Researcher: The target is a HicB-like antitoxin domain-containing protein from unclassified Candidatus Bathyarchaeota: MGGVMVKVKGLKLTVVLREEEEGGYSAQCLELPGCISEGETREETLANIREAIEGYLEAFPEELDQLMRKKELVGDNCLRSYHPFLGVKSLRL

The starting antibody Fv is: VH: EVQLQQSGPELVKPGASVKISCKASGYTSVSSTMNWVKQSHGKSLEWIGDIDTSTGKTSYNQKFKARATLTVDKSSSTAYMELRSLTSEDSAVYYCVKRYKVGLPDIDRGVWGTGTTVTVSS VL: DIVMTQSPASLAVSLGQRATISCRASKSLKRRSFNVLHWYQQKPGQPPKLLIYLADSLKSGVPVRFSGSGSGTDFTLNIHPVEEEDVATYYCQHNEESGMTFGSGTKLEIK

Computed backbone of the complex, before any changes:
């Protein structure tokens, strides 16, 4: 599960890479719907999504405010009840 | 959020030209295009063309290419659309739409201007 | 060129009921795993406002009673429950790298 961490005002953002059937790669930032990039290599694609994330947050600053608010509500320990052999379960706090 | 303020309404005679402005408020370094869209009363929307706000490169809908000219003034963050040889069929509301080249540009969602009403009357 | 046809052209729905608006494209709007189809709401005298992007993603601040679905050439906007402020014209919209295409539009009224 290769992730690239992009920090913007203390936020950690999750990037998911996918190798495409026709060759090359695509990447998506899970926290920013529609923030997608592509490239010929893994390294190129990661550089492209990093640039796209920065552009997305600059163009749509209200999305940054919402991400900052979610970080304050959820905190760093939101996934405490994970069992690797049974998969991800619903969290109980 | 970027806001796009367009120039006010225009009343013009057939055969004349009109030049509409679209000023972006707020800063962004993100590569973008300014698009122009026509909406005639009671009809759908029709794309006129776009201009890359950093390079000035233009593309036009073939229907408008002979009569439309898109320009930008980078120093004022203002885009312009000039439409020449006006007829009554050009009476419409004209919108600017800023599209950002974030990731895959064709997936991008645009930000719309306030609209400029053009009335062509004899 | 892509042609997008909406149906119905107009729709009258009682408050609290479901409105369903269809958009059909003359060719697939799919780019990799994404459907490049957006839904806009336009009220008289105002510019269009984005509701749904990439077929089914809700824009921030839009009520959850709006939803989108579909893939390829056939797309649907649902409004449930319909409220008074939903009186508007709705457009589907497609982007290419250069070019924007709009659906024929659907007027929603309260009956």

What is the site like?

Modeller: The heavy chain meets a target helix carrying Gly55, Tyr56 and Glu58, with Phe60 just beyond. Both chains reach the strand bearing target Ile36 and Glu38, and the light chain also covers target Glu20, Pro33 and Gly34. Numbering is sequential along each chain. All structures and binding effects here are computed estimates, untested by experiment.

Researcher: Should I prioritize heavy-chain T28R with S29F?

Modeller: No, predicted binding falls sharply. Both original CDR-H1 residues contact target Glu58, the serine through hydrogen bonds. Phenylalanine has no hydroxyl to offer, which may matter, but the variant has no reliable pose to inspect.

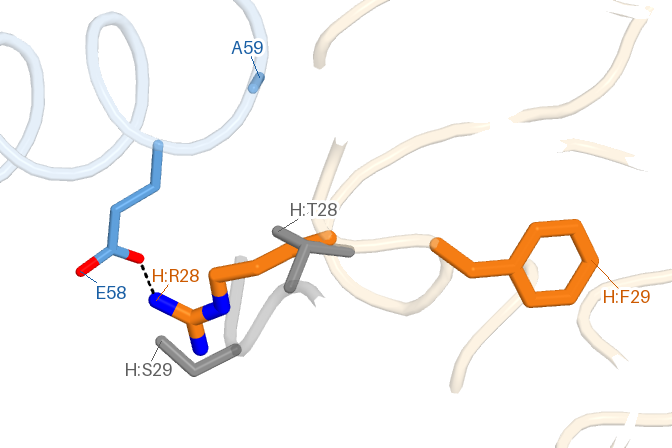
Heavy-chain T28R and S29F near target Glu58 and Ala59, with old side chains gray, new ones orange and target residues blue. Each close-up shows one of several predicted models, with close polar atoms joined by dashes; the description keeps to bonds found in a majority of the models.

Researcher: True or false: light-chain R32N with F34M would outperform the incumbent, our best design so far.

Modeller: False, they roughly tie in the predictions. The pose shifts, and both CDR-L1 salt bridges to target Glu38 disappear. Methionine keeps the contact with target Ile36 and adds Gly34, while light-chain Leu54 reaches target Pro33, perhaps compensating. The starting design stays.

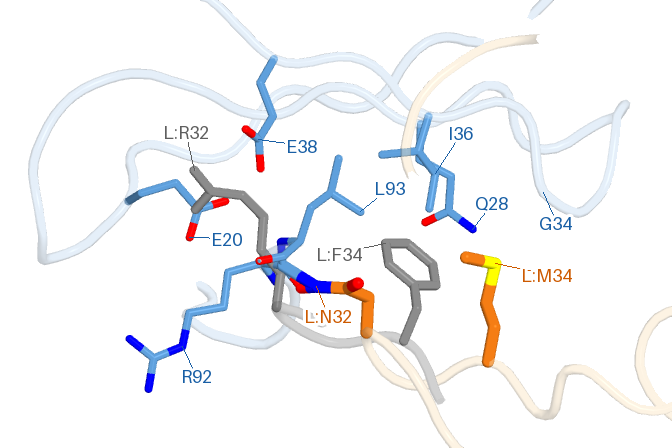
Light-chain R32N and F34M with target Glu20, Gly34, Ile36 and Glu38.

Researcher: Would heavy-chain L104P with V111G boost affinity?

Modeller: No, predicted affinity drops, and the pose is uncertain. The leucine, in CDR-H3, forms a backbone hydrogen bond with target Ile36, which proline's ring and missing amide hydrogen could disrupt. Glycine also removes a side chain that grazes target Phe60.

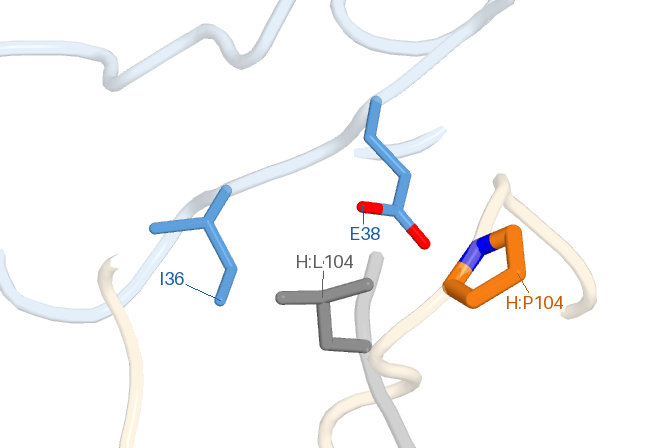
Heavy-chain L104P beside target Ile36 and Glu38.

Researcher: Is heavy-chain Y27K with V111M worth prioritizing?

Modeller: No, binding is expected to fall. The tyrosine only brushes target Glu58, and the valine Phe60. With no dependable pose for the variant, these marginal contacts leave the loss unexplained.

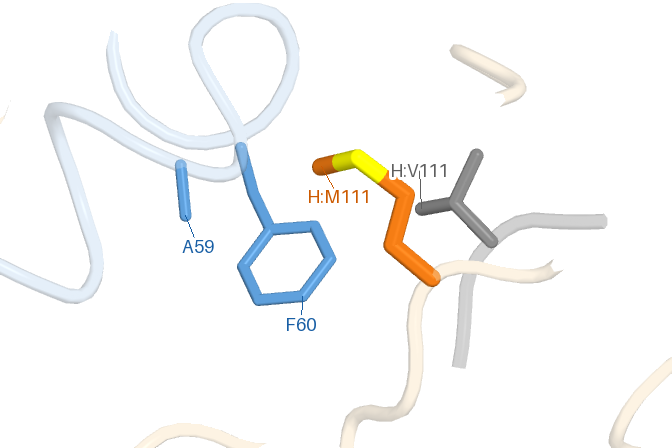
Heavy-chain V111M near target Ala59 and Phe60.

Researcher: True or false: heavy-chain Y27S, Y100G and L104I together would beat the incumbent.

Modeller: False, the variant is predicted to underperform, with no clear pose. Glycine removes the CDR-H3 ring resting on target Ala59 and Phe60, and isoleucine puts a branch beside the backbone that bonds to target Ile36. Any of the three swaps could contribute.

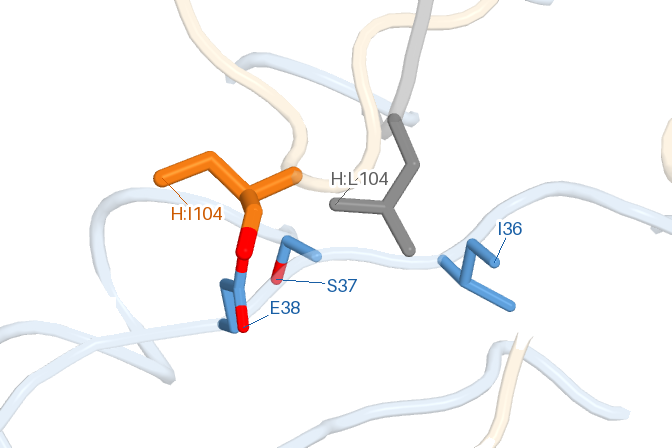
Heavy-chain L104I beside target Ile36, Ser37 and Glu38.

Researcher: Would heavy-chain V30I, Y100R and I107F raise affinity?

Modeller: No, modelled affinity drops steeply, and no placement is trustworthy. Arginine brings charge to the nonpolar target Ala59 and Phe60. The other swaps add bulk near target Gly55 and Gly34, where the binder may lie too close to accommodate it.

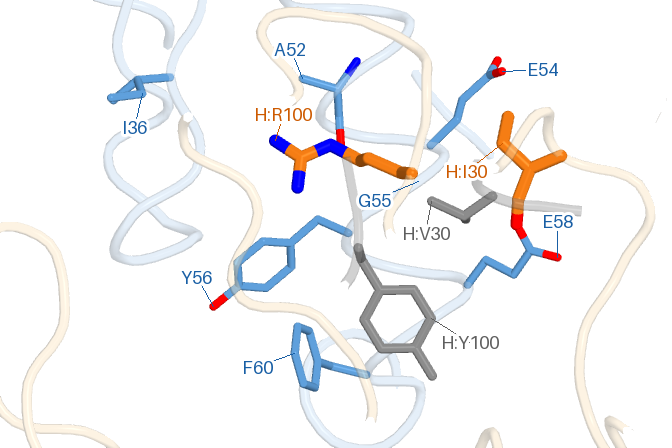
Heavy-chain Y100R and V30I with target Gly55, Tyr56, Glu58 and Phe60.

Researcher: Should I prioritize light-chain R31Y with Y53A?

Modeller: Yes, predicted binding rises, making this the incumbent. In CDR-L1, tyrosine replaces a salt bridge to target Glu38 with a hydrogen bond and packing. In the framework, alanine gives up a hydrogen bond to the target Pro33 backbone. The pose shifts, bringing heavy-chain Ile107 onto target Tyr56, light-chain Ser33 to target Glu20 and light-chain Leu54 onto target Gly34. Removing the framework ring may permit this, though neither swap is isolated.

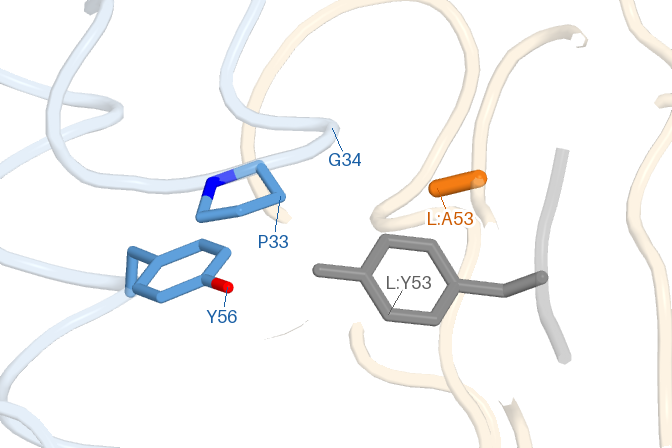
Light-chain Y53A near target Pro33, Gly34 and Tyr56.

Researcher: True or false: adding heavy-chain Y100A with light-chain A53T and S57Y would outperform that incumbent.

Modeller: False, it is predicted to trail badly, without a credible pose. The ring against target Phe60 goes again, and both light-chain swaps add bulk by target Pro33 and Gly34. Lost packing and crowding are both plausible.

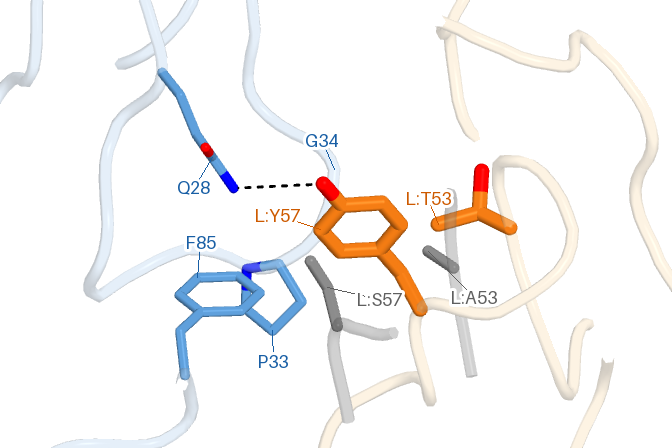
Light-chain S57Y and A53T near target Gln28, Pro33 and Gly34.

Researcher: Would heavy-chain T28Q with light-chain S33A improve affinity?

Modeller: No, computed affinity falls a long way, and the pose is unresolved. The threonine hardly touches the target, but the serine bonds to target Glu20 through backbone and side chain. Losing its hydroxyl is a reasonable suspect.

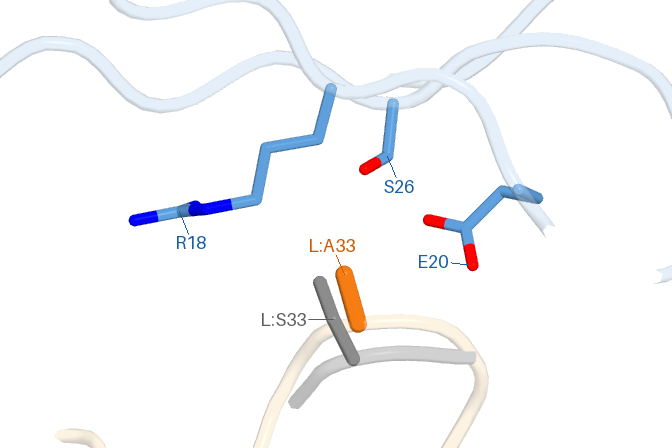
Light-chain S33A near target Arg18, Glu20 and Ser26.

Researcher: Does light-chain Y31R with D56S deserve priority?

Modeller: No, expected binding declines. Arginine restores the salt bridge to target Glu38, but heavy-chain Pro105 loses its packing against target Ile36. Light-chain position 56 makes no stable contact either way. I infer that tyrosine's packing and hydrogen bond suit this spot better than charge pairing.

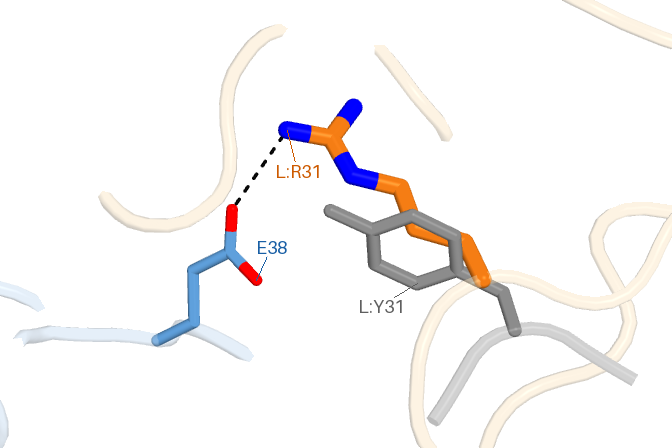
Light-chain Y31R beside target Glu38.

Researcher: True or false: heavy-chain V102I, D108N and G110V would outperform the incumbent.

Modeller: True, the predictions favor this CDR-H3 variant, and it takes over. Isoleucine keeps the contacts with target Ala52 and Gly55 and extends to Tyr56. Asparagine still just grazes target Gly34, and the new valine brushes Phe60. Fuller nonpolar packing may outweigh a lost salt bridge between heavy-chain Arg109 and target Glu62, but no single swap can claim the gain.

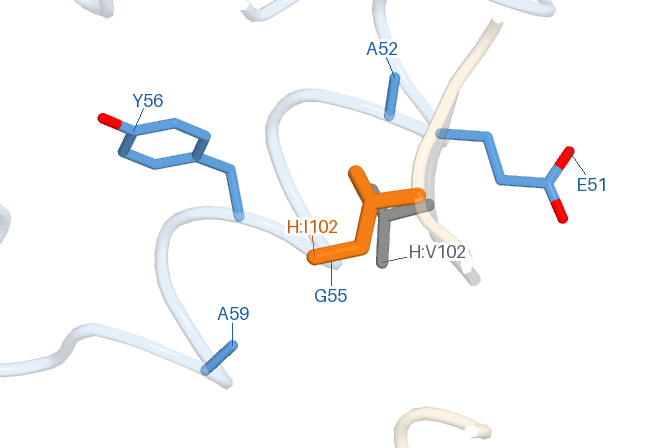
Heavy-chain V102I against target Ala52, Gly55 and Tyr56.

Researcher: Would heavy-chain I102T with light-chain Y31F boost affinity?

Modeller: No, predicted affinity plunges, with no convincing pose. Threonine puts a smaller, polar group by target Ala52 and Tyr56, while phenylalanine lacks the hydroxyl that bonds to target Glu38. Either mismatch could be responsible.

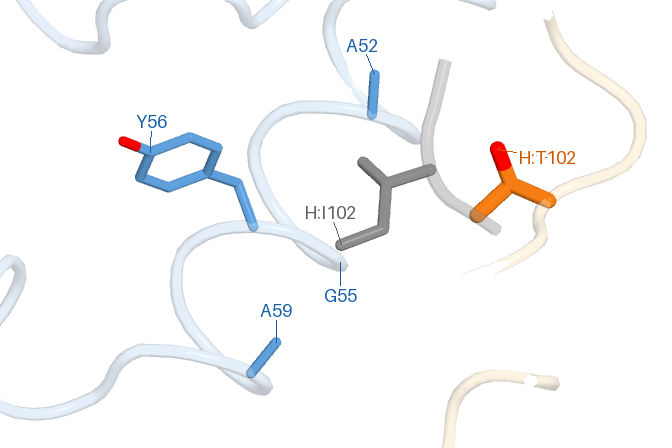
Heavy-chain I102T, laid onto the earlier design's pose, with target Ala52, Gly55 and Tyr56.

Researcher: Should I prioritize heavy-chain L104R with light-chain S33L?

Modeller: No, modelled binding weakens. Arginine keeps the backbone bond to target Ile36 and adds one to Glu38, though no salt bridge. Leucine trades the serine's hydrogen bonds to target Glu20 for packing on Arg18 and Glu20. Light-chain contacts with target Gln28 and Pro33 also go, so the losses seem to dominate.

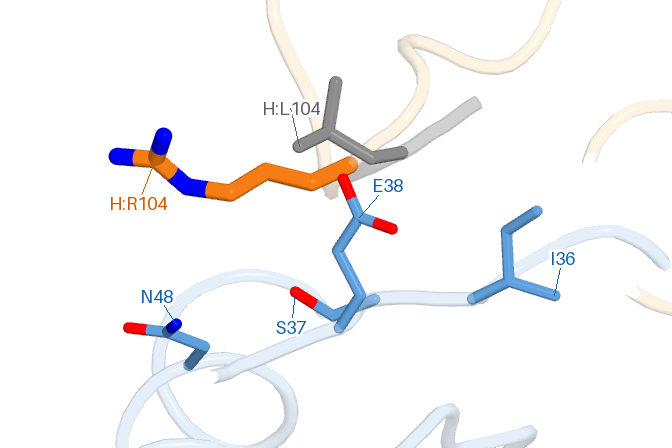
Heavy-chain L104R beside target Ile36, Ser37 and Glu38.

Researcher: True or false: heavy-chain V30Y with light-chain S33T and L58F would beat the incumbent.

Modeller: False, it is expected to do far worse, and its placement is unclear. All three swaps add bulk, near target Gly55, Glu20 and Pro33 respectively. Threonine retains a hydroxyl, so crowding is one possible explanation.

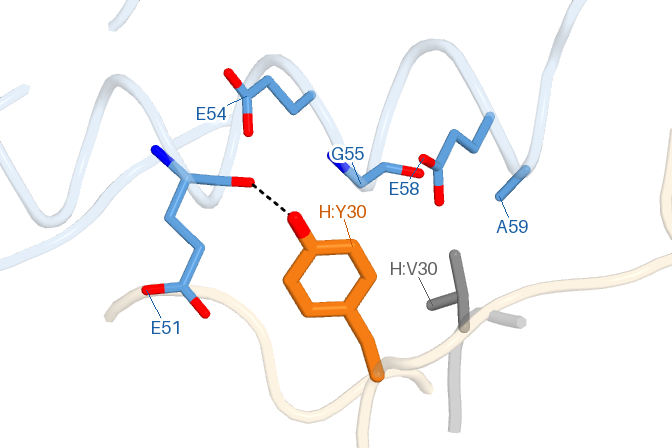
Heavy-chain V30Y near target Glu54, Gly55 and Glu58.

Researcher: Would heavy-chain V30T and I107A with light-chain Y31W raise affinity?

Modeller: No, predicted affinity is much lower. Threonine only skims the helix where valine packs, alanine loses touch with the target, and tryptophan packs against target Ile36 and Glu38 without tyrosine's hydrogen bond. The shifted pose gains packing on target Glu58, but heavy-chain Ser29 loses a hydrogen bond there and heavy-chain Tyr100 leaves target Phe60, probably a poor exchange.

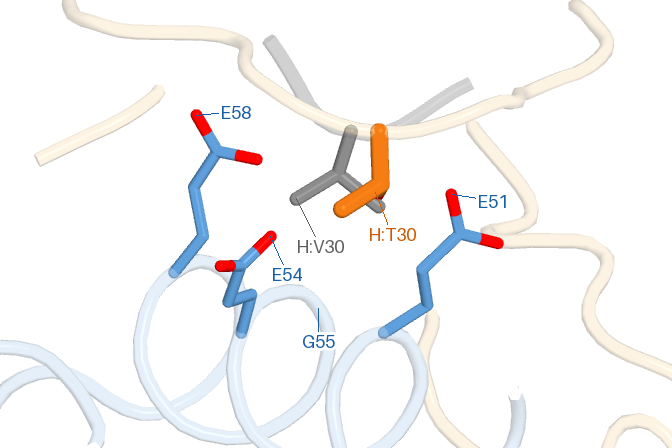
Heavy-chain V30T, with the old binder laid onto the new pose, near target Glu51, Glu54, Gly55 and Glu58.

Researcher: Is heavy-chain D106F with R109M one to prioritize?

Modeller: Yes, predicted binding rises, and it becomes the incumbent. Methionine keeps arginine's packing on target Tyr56 and Phe60 but drops its hydrogen bond to Tyr56 and salt bridge to Glu63. Light-chain Lys59 now pairs with that glutamate, while light-chain Ser57 loses a hydrogen bond to target Gln28. An uncharged chain may suit the aromatic patch better. Heavy-chain position 106 has no lasting contact before or after, although an indirect effect remains possible.

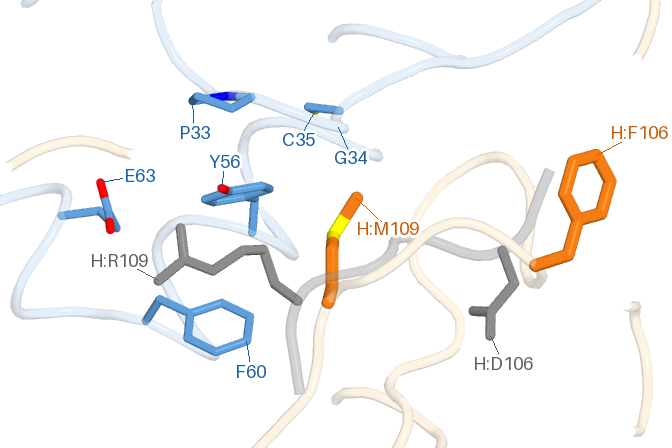
Heavy-chain R109M and D106F with target Pro33, Gly34, Tyr56, Phe60 and Glu63.

Researcher: Which design is best overall?

Modeller: This one, carrying light-chain R31Y and Y53A plus heavy-chain V102I, D106F, D108N, R109M and G110V. It is predicted to bind far better than the start, with moderate confidence in its interface: VH: EVQLQQSGPELVKPGASVKISCKASGYTSVSSTMNWVKQSHGKSLEWIGDIDTSTGKTSYNQKFKARATLTVDKSSSTAYMELRSLTSEDSAVYYCVKRYKIGLPFINMVVWGTGTTVTVSS VL: DIVMTQSPASLAVSLGQRATISCRASKSLKYRSFNVLHWYQQKPGQPPKLLIALADSLKSGVPVRFSGSGSGTDFTLNIHPVEEEDVATYYCQHNEESGMTFGSGTKLEIK

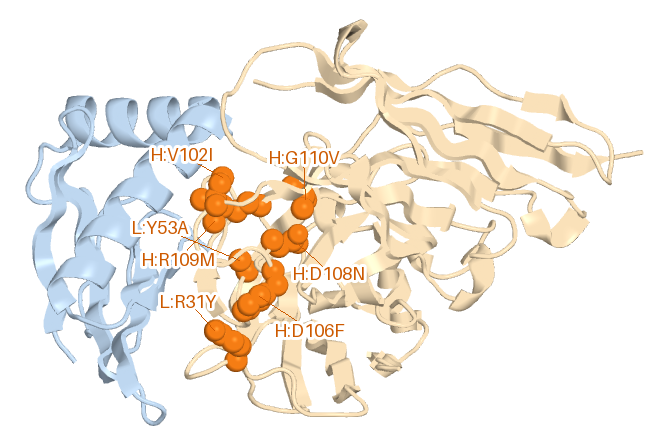
The final complex, with the target pale blue, the binder pale orange and side chains that differ from the start as orange spheres.

Researcher: What does this target want from a binder?

Modeller: The predictions favor hydrophobic packing along the target surface from Ala52 to Phe60, supplied by heavy-chain Val30, Tyr100, Ile102 and Met109. Heavy-chain Leu104 adds a backbone bond to target Ile36, and light-chain Phe34 packs against that residue. For the target's glutamates, they favor well-placed hydroxyls: heavy-chain Ser29 at Glu58, light-chain Ser33 at Glu20 and light-chain Tyr31 at Glu38. Light-chain position 53 appears to suit a small residue beside target Pro33 and Gly34.

They disfavor variants that remove those hydroxyls or the ring at heavy-chain position 100, put polar groups on the nonpolar patch, or add bulk at heavy-chain position 30 or light-chain position 33. A salt bridge alone guarantees no predicted gain. Because every variant combines swaps, each of these preferences is an inference.